# Antibody recognition of a helical site on a nucleotidyltransferase domain

The target is a polymerase beta nucleotidyltransferase domain-containing protein from Methanosarcinales, and the binder is an antibody Fv.

Target sequence: MISKNDKLLILKYAKKYKLTRVILFGSSSERTDANDIDIGVIGLAPESFFDFCWELYRDLSKPLDVIDLSKDCLFNKLVKRDGVVLYG

Starting Fv: VH: QVQLVQSGAEVKKPGASVKVSCRASGYTITKAGTSWVRQAPGQGLEWMGWIDPEIDYTDYSQKLQGRVTMTTDTSTNTVYMELRTLQSDDTAVYYCARLPTSIFSSNEEDVIFVWGQGTTVTVSS VL: DVVMTQSPLSLPVTLGQPASISCRSSQSLVFLAGYNILNWFQQGPGQSPRRLIYKASTRDSGVPDRFSGSGSGTDFTLKISRVEAEDVGVYYCMQGLRVPDTFGGGTKVEIK

The two are predicted to dock like this:
């Protein structure tokens, strides 16, 4: 679980960068006391990846990890299957 | 040319409010965040907060939370900072600054960090 | 909040000689791909600040090449290879990795 304010920021930046989907995964999807925030994203332009990560990292209450879910691999399939959809 | 022009100097009494304007040219204020920073006489720079109109978000320093409000007027391309319940230790020069929209782009217009000329606010009894 | 500590507080220099200003952060400023989110600003007497360096070592447009930034992690340095009269003022480092943006206490560069 993530804070209401962190969720709001993720949604605002998802709209800004025109993402199609954001999925929360890892320990942050299961616990409020997780040490970091893990999200998977779909629809993020490759040239915008670092700036998206930087803007969110700067504003969120916890360290952020971002993965691009556009590749079709086992890990990404599990995130899409088991994660918590935040946007899209 | 990106430029920020601030409103003129103000003299206020304790308990009053001040609203400083920061008019942008060379870009649209909805495309970049604006930070406010103040500098008391002979002192360093103190971050007050920032507003990002693109995501409709503001964040204020914990010290000033509850006394400061930042707003925009897109029709005049102007950002405002209002500080309420002024005290003598609020005497400072107040700056607005355009934040970079990117720090990783090779486009110079994306990475610029531009300051206004400053607005002196004097709070005296 | 990330605490930024500068040294020295005052730096008298002779015209034409080098100057070196140190900045230390309470947390690592390393971001993705090894970038350090550290800025240097110059504030001349009676003037607003002007950015000199971003990403620890990238010189801003229009900044003379006598200014250079270096460092990584928690330790950063601004160097002026040959100080000119126009370089007088107060220099600030600032981290941009975590809100709130935080500044060093400043280093006043003076001609002696």
């Amino acid at each position: 679980m993530i804070s209401k304010n962190d969720k709001l920021l993720i949604l605002k930046y998802a709209k800004k960068y025109k993402l199609t989907r954001v999925i929360l995964f890892g320990s942050s999807s299961e616990r409020t006391d997780a040490n970091d925030i893990d999200i998977g994203v779909i629809g993020l332009a490759p040239e915008s990846f670092f700036d998206f990560c930087w803007e969110l990292y700067r504003d969120l209450s916890k360290p952020l990890d971002v993965i691009d879910l556009s590749k079709d691999c086992l890990f990404n399939k599990l995130v899409k299957r088991d994660g918590v959809v935040l946007y899209g | 040319q990106v430029q920020l022009v601030q409103s003129g100097a103000e003299v206020k009494k304790p308990g009053a409010s001040v609203k400083v304007s920061c008019r942008a040219s060379g870009y649209t204020i909805t495309k970049a965040g604006t930070s406010w920073v103040r500098q008391a006489p002979g002192q360093g720079l103190e971050w007050m907060g920032w507003i990002d109109p693109e995501i409709d978000y503001t964040d204020y320093s914990q010290k000033l939370q509850g006394r400061v409000t930042m707003t925009t007027d897109t029709s005049t391309n102007t950002v405002y900072m209002e500080l309420r319940t002024l005290q003598s230790d609020d005497t400072a020069v107040y700056y607005c600054a355009r934040l970079p929209t990117s720090i990783f782009s090779s486009n110079e217009e994306d990475v610029i960090f531009v300051w206004g000329q400053g607005t002196t606010v004097t709070v005296s009894s | 909040d990330v605490v930024m500590t500068q040294s020295p507080l005052s730096l008298p220099v002779t015209l034409g000689q080098p100057a070196s200003i140190s900045c230390r952060s309470s947390q690592s400023l390393v971001f993705l791909a090894g970038y350090n989110i550290l800025n240097w600003f110059q504030q001349g007497p009676g003037q607003s600040p002007r950015r000199l360096i971003y990403k620890a070592s990238t010189r801003d447009s229009g900044v003379p090449d006598r200014f250079s930034g270096s460092g990584s992690g928690t330790d950063f340095t601004l160097k002026i290879s040959r100080v000119e009269a126009e370089d007088v003022g107060v220099y600030y480092c600032m981290q941009g990795l975590r809100v709130p943006d935080t500044f060093g206490g400043g280093t006043k560069v003076e001609i002696k």

The site is largely helical. One stretch presents L9, K12, Y13, K16 and Y17. Another, from F49 to S61, mixes the aromatic F49, F50, W54 and Y57 with the charged D51, E55, R58 and D59.

Binder residues carry H: for the heavy chain or L: for the light chain, and target residues have no prefix. Numbering is sequential along each chain. All structures and binding changes here come from computation, not experiment.

## 1. H:D52K and H:I103P

Together, H:D52K and H:I103P are predicted to strengthen binding, and the pair becomes the running best. In CDR-H2, H:D52 sits near the like-charged E55. Lysine instead forms a salt bridge with D59 and a hydrogen bond to Y13, though it lies close to R58. In CDR-H3, proline keeps the packing on W54 but, lacking an amide hydrogen, loses the backbone hydrogen bond to D51. Charge reversal is a plausible, though not isolated, source of the gain.

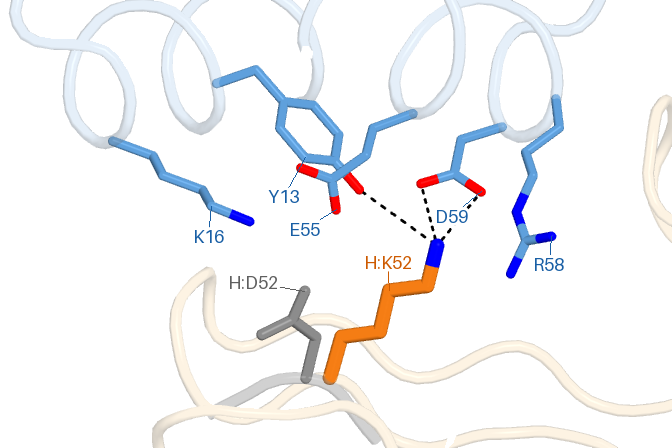
H:D52K with target Y13, K16, E55, R58 and D59; close-ups show the old side chain in gray, the new in orange and target residues in blue. Throughout, dashed lines are the polar contacts of just the one model drawn; only those that persist from model to model count as bonds in the text.

## 2. H:I55M and L:D101H

The mutations H:I55M and L:D101H are expected to hurt greatly and are dropped. Methionine repeats isoleucine's contacts with K12, Y13 and K16, and both residues at L:101 only graze R58. Elsewhere, L:G96 loses a backbone hydrogen bond to R58. Removing an acid near that arginine may matter, but the contacts hardly explain so large a loss.

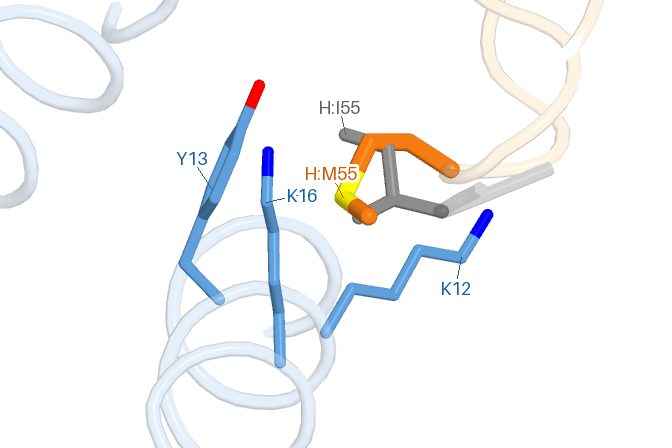
H:I55M beside target K12, Y13 and K16.

## 3. H:K52A and H:S102K

H:K52A with H:S102K comes out behind in the prediction, leaving the running best unchanged. Alanine is too short to reach Y13 or D59. Lysine at H:102 still rests against D51, but gives up serine's hydrogen bond without forming a salt bridge. Either loss of polar pairing could contribute.

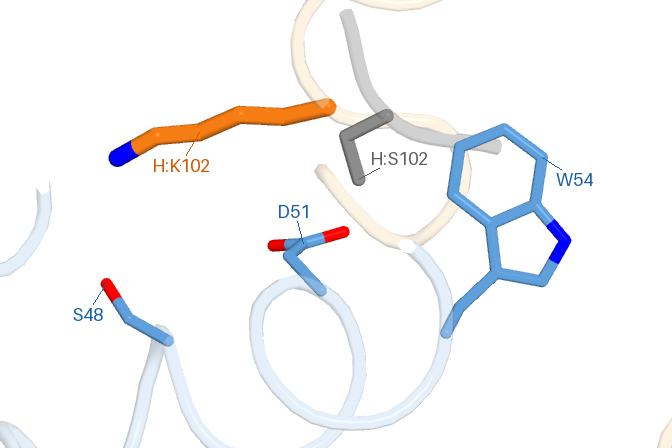
H:S102K with target S48, D51 and W54.

## 4. L:L32M and L:G96D

The combination of L:L32M and L:G96D is computed to be favorable and is carried forward. In CDR-L1, the longer methionine retains leucine's contacts with F50 and C53 and also reaches F49. In CDR-L3, aspartate adds a salt bridge to R58 and keeps the backbone hydrogen bond to it, while losing the one to W54. Both broader hydrophobic coverage and charge pairing may help.

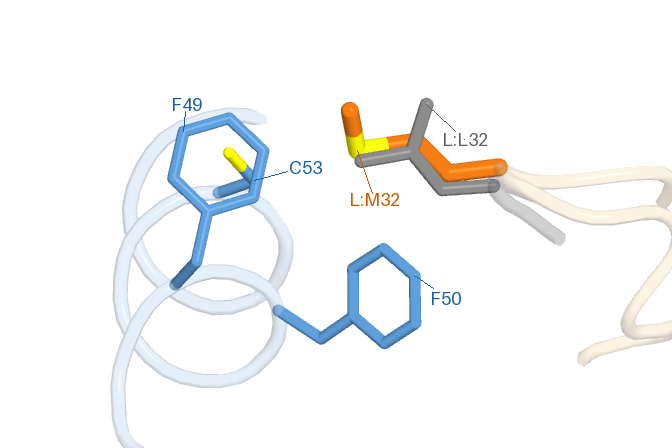
L:L32M against target F49, F50 and C53.

## 5. L:F31G and L:Y35Q

L:F31G and L:Y35Q are predicted to weaken binding sharply, so neither is kept. Glycine abandons the phenyl ring's packing against C53, W54 and Y57, and glutamine only brushes F50, which tyrosine covers. L:M32 also shifts from F49 and F50 toward Y57 and D65. The rings probably both bury hydrophobic surface and hold CDR-L1 in position.

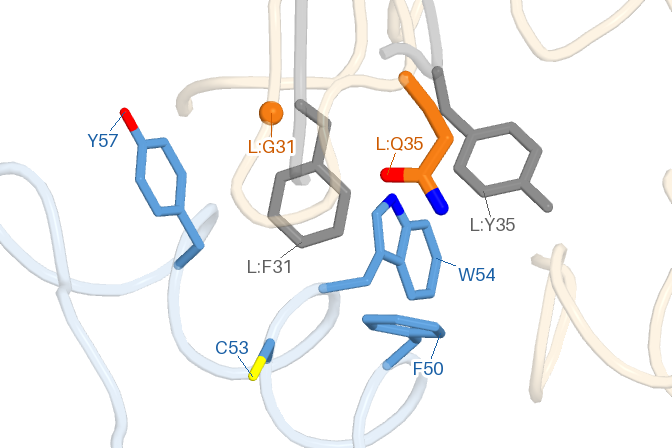
L:F31G and L:Y35Q with target F50, C53, W54 and Y57.

## 6. H:F104W, L:I37R and L:L97F

Combining H:F104W, L:I37R and L:L97F is expected to hurt, and the running best stands. The larger rings meet the same partners as before: F50 and W54 for H:104, and Y57 for L:97. Arginine keeps isoleucine's contact with W54 and bonds to its backbone, but brings positive charge near R58. L:D96 loses its salt bridge and hydrogen bond to R58, suggesting that the new charge disturbs this region.

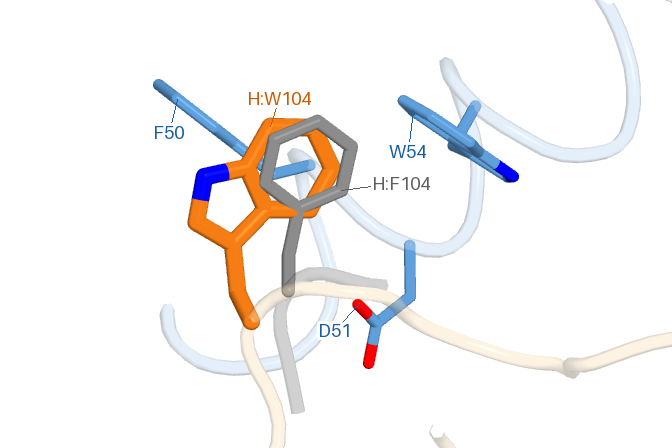
H:F104W beside target F50, D51 and W54.

## 7. H:W50F, H:I55Y and H:Y57F

The CDR-H2 mutations H:W50F, H:I55Y and H:Y57F come out behind in the prediction and are discarded. The smaller ring at H:50 no longer lies firmly against R58. H:Y55 preserves isoleucine's contacts, while H:F57 keeps L9 and adds D59. The hydrogen bond from H:D56 to K12 and the salt bridge from L:D96 to R58 both disappear, perhaps because the reshaped loop seats differently.

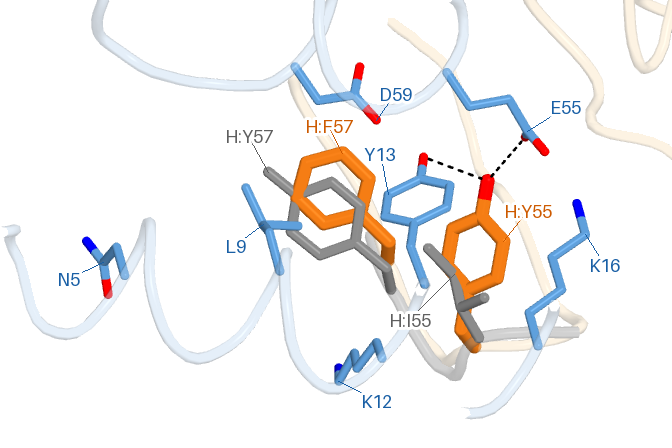
H:I55Y and H:Y57F with target N5, L9, K12, Y13, K16, E55 and D59.

## 8. H:I55E and L:R98T

H:I55E paired with L:R98T is computed to be unfavorable and is set aside. Glutamate gains a salt bridge to K16 and a hydrogen bond to Y13, but forfeits isoleucine's packing on K12 and K16 and approaches the target's acidic E55. Threonine loses arginine's hydrogen bonds to the Y57 and L60 backbone and scarcely reaches Y57. The new ion pair apparently cannot repay these costs.

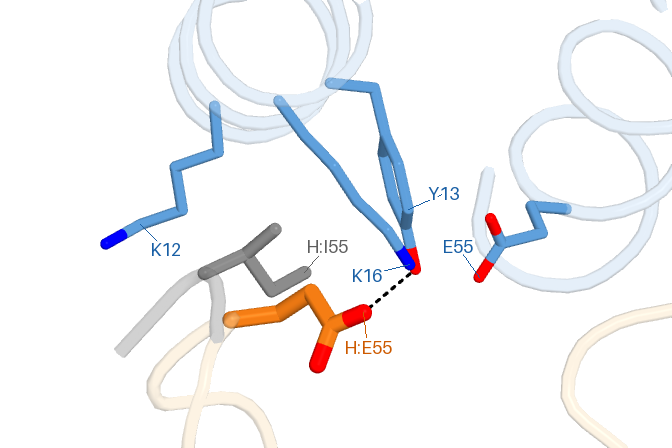
H:I55E among target K12, Y13, K16 and E55.

## 9. H:K52L and H:S102P

With H:K52L and H:S102P, binding is predicted to weaken greatly, and the running best is retained. Leucine cannot replace lysine's bonds to Y13 and D59. Proline touches D51, W54 and E55 but lacks serine's hydrogen bond to D51. L:D96 and L:D101 also lose salt bridges to R58, so the cost seems to spread across both chains.

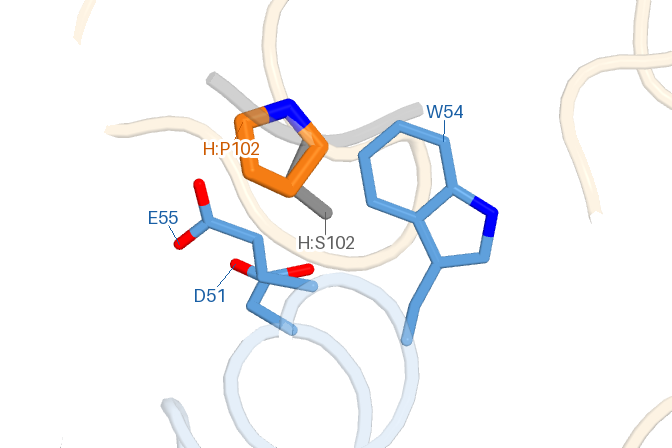
H:S102P with target D51, W54 and E55.

## 10. H:L99F, H:E108P and L:I37M

The set H:L99F, H:E108P and L:I37M is expected to help and becomes the running best. Neither CDR-H3 position contacts the target steadily, before or after, and methionine lies against W54 as isoleucine does. L:D96 regains a backbone hydrogen bond to W54 but loses its salt bridge to R58, while H:K52 no longer sits close to that arginine. The contacts leave the gain largely unexplained; a better-supported CDR-H3 is one possibility.

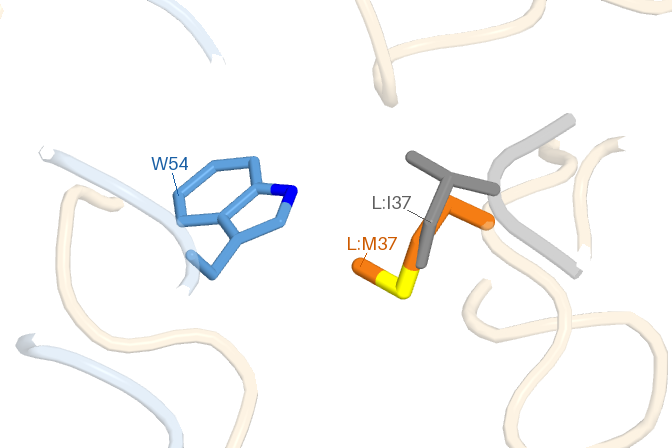
L:I37M against target W54.

## 11. H:P103R, H:F104W and H:S105Y

H:P103R, H:F104W and H:S105Y together come out behind in the prediction and are not adopted. Arginine keeps W54 and adds a backbone hydrogen bond to D51, while tryptophan matches phenylalanine's contacts. Tyrosine, replacing a marginally involved serine, reaches E47 and bonds to D51 through its backbone. H:S102, however, stops packing on D51. Added bulk or the loss of proline's rigidity may outweigh the new bonds.

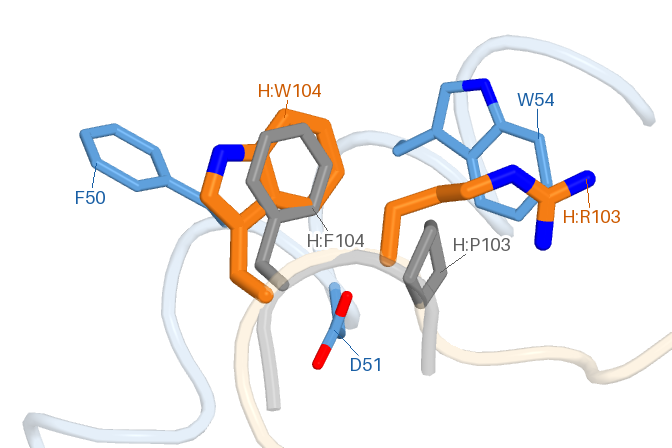
H:F104W and H:P103R with target F50, D51 and W54.

## 12. H:K52V and L:D96A

The pair H:K52V and L:D96A is computed to be strongly unfavorable and is dropped. Valine loses lysine's hold on Y13 and D59, and the binder's H:D59 now sits near the target's D59, acid against acid. Alanine keeps the backbone hydrogen bond to W54 but loses packing there and the bond to R58. The lysine may normally offset the surrounding negative charge.

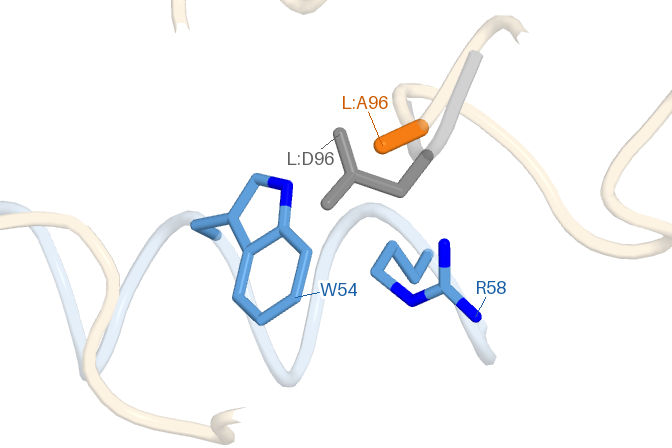
L:D96A beside target W54 and R58.

## 13. H:P103H, H:S105K and L:F31W

Introducing H:P103H, H:S105K and L:F31W is predicted to weaken binding, so the running best remains. Histidine keeps W54 and gains a backbone hydrogen bond to D51, lysine reaches S48, and tryptophan covers the same C53, W54 and Y57 as phenylalanine. As in round 11, H:S102 loses its packing on D51, hinting that proline at H:103 or a small H:105 helps seat the loop.

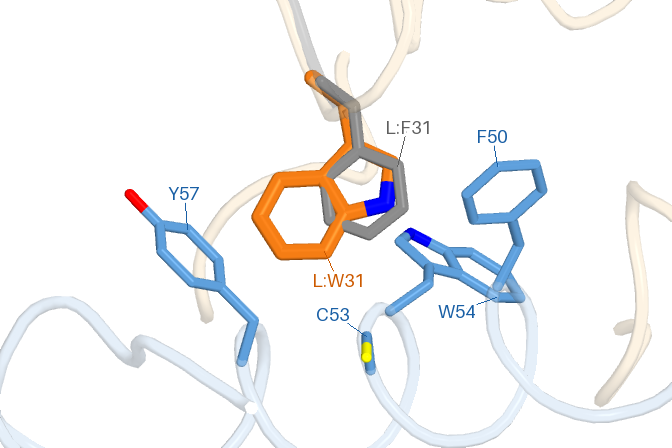
L:F31W with target F50, C53, W54 and Y57.

## 14. H:W50K and L:V99N

H:W50K and L:V99N come out about level in the prediction and are not carried forward. Both old side chains pack against R58. Lysine instead pairs with D59 while bringing like charge near R58, and asparagine hydrogen-bonds to both. H:K52 also gains a salt bridge to E55. The polar gains seem only to balance the lost packing and added repulsion.

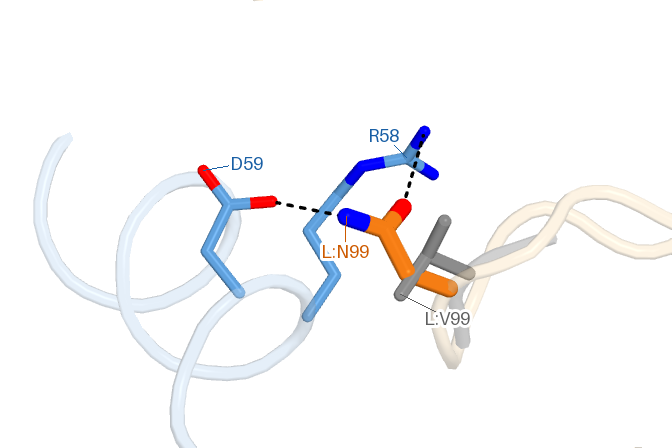
L:V99N with target R58 and D59.

## 15. H:K52Y, H:T101R and H:F104Y

The mutations H:K52Y, H:T101R and H:F104Y are expected to hurt severely and are discarded. They remove the lysine that pairs with D59, enlarge a threonine lying just off K16, Y17, W54 and E55, and add a hydroxyl to the ring contacting F50 and W54. The resulting complex is too uncertain for its contacts to be read, so crowding and lost charge pairing remain conjectures.

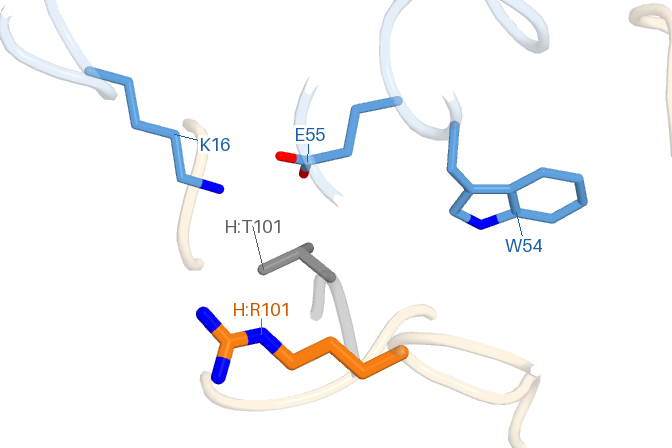
H:T101R near target K16, W54 and E55.

## 16. H:D56Y and L:Y35T

H:D56Y with L:Y35T leaves predicted binding essentially unchanged, and the running best stays. H:56 bonds to K12 through its backbone, which tyrosine does as readily as aspartate. Threonine loses tyrosine's contact with F50. Unless the mutations offset each other, this suggests that L:F31 matters more than L:Y35 in round 5.

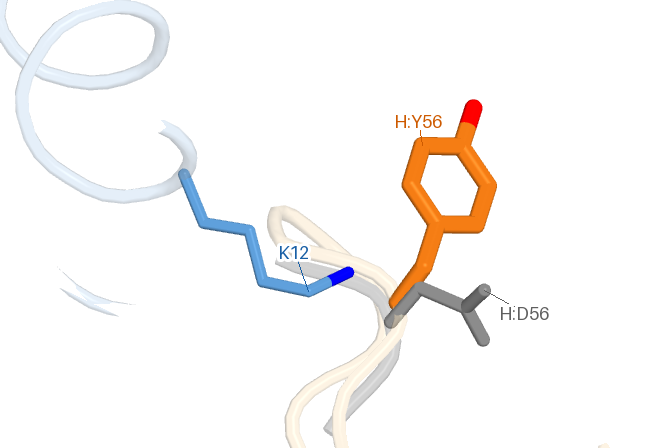
H:D56Y beside target K12.

## What the target wants from a binder

The best design combines H:D52K, H:L99F, H:I103P, H:E108P, L:L32M, L:I37M and L:G96D. It is predicted to bind far better than the starting Fv, with a confidently modelled interface.

Final Fv: VH: QVQLVQSGAEVKKPGASVKVSCRASGYTITKAGTSWVRQAPGQGLEWMGWIKPEIDYTDYSQKLQGRVTMTTDTSTNTVYMELRTLQSDDTAVYYCARFPTSPFSSNPEDVIFVWGQGTTVTVSS VL: DVVMTQSPLSLPVTLGQPASISCRSSQSLVFMAGYNMLNWFQQGPGQSPRRLIYKASTRDSGVPDRFSGSGSGTDFTLKISRVEAEDVGVYYCMQDLRVPDTFGGGTKVEIK

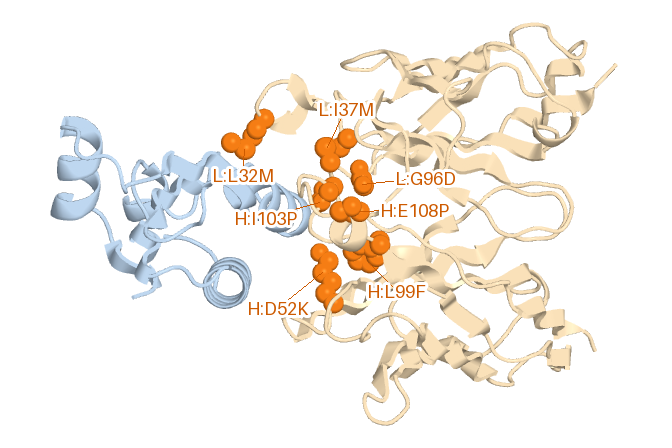
The final complex, with the target in pale blue, the binder in pale orange and side chains that differ from the start as orange spheres.

Because every round changes several residues, preferences at single positions are inferences. The predictions favor hydrophobic cover for the surface from F49 to Y57, with phenylalanine at L:31 and H:104, methionine at L:32 and L:37, and proline at H:103. Along the other helix, they favor isoleucine at H:55 against K12, Y13 and K16, beside the salt bridge from H:E54 to K16.

The most consistent polar preference is lysine at H:52, facing Y13 and D59: every design that replaces it falls behind. The predictions also favor acids at L:96 and L:101 near R58, arginine at L:98 reaching the Y57 backbone, and serine at H:102 beside D51. H:56 and L:35 appear more tolerant.

The changes they disfavor are stripping the ring from L:31, enlarging residues at the tip of CDR-H3, and placing like charge beside E55 or R58 without compensation. An extra hydrogen bond or salt bridge does not by itself improve predicted binding, especially when it displaces existing packing.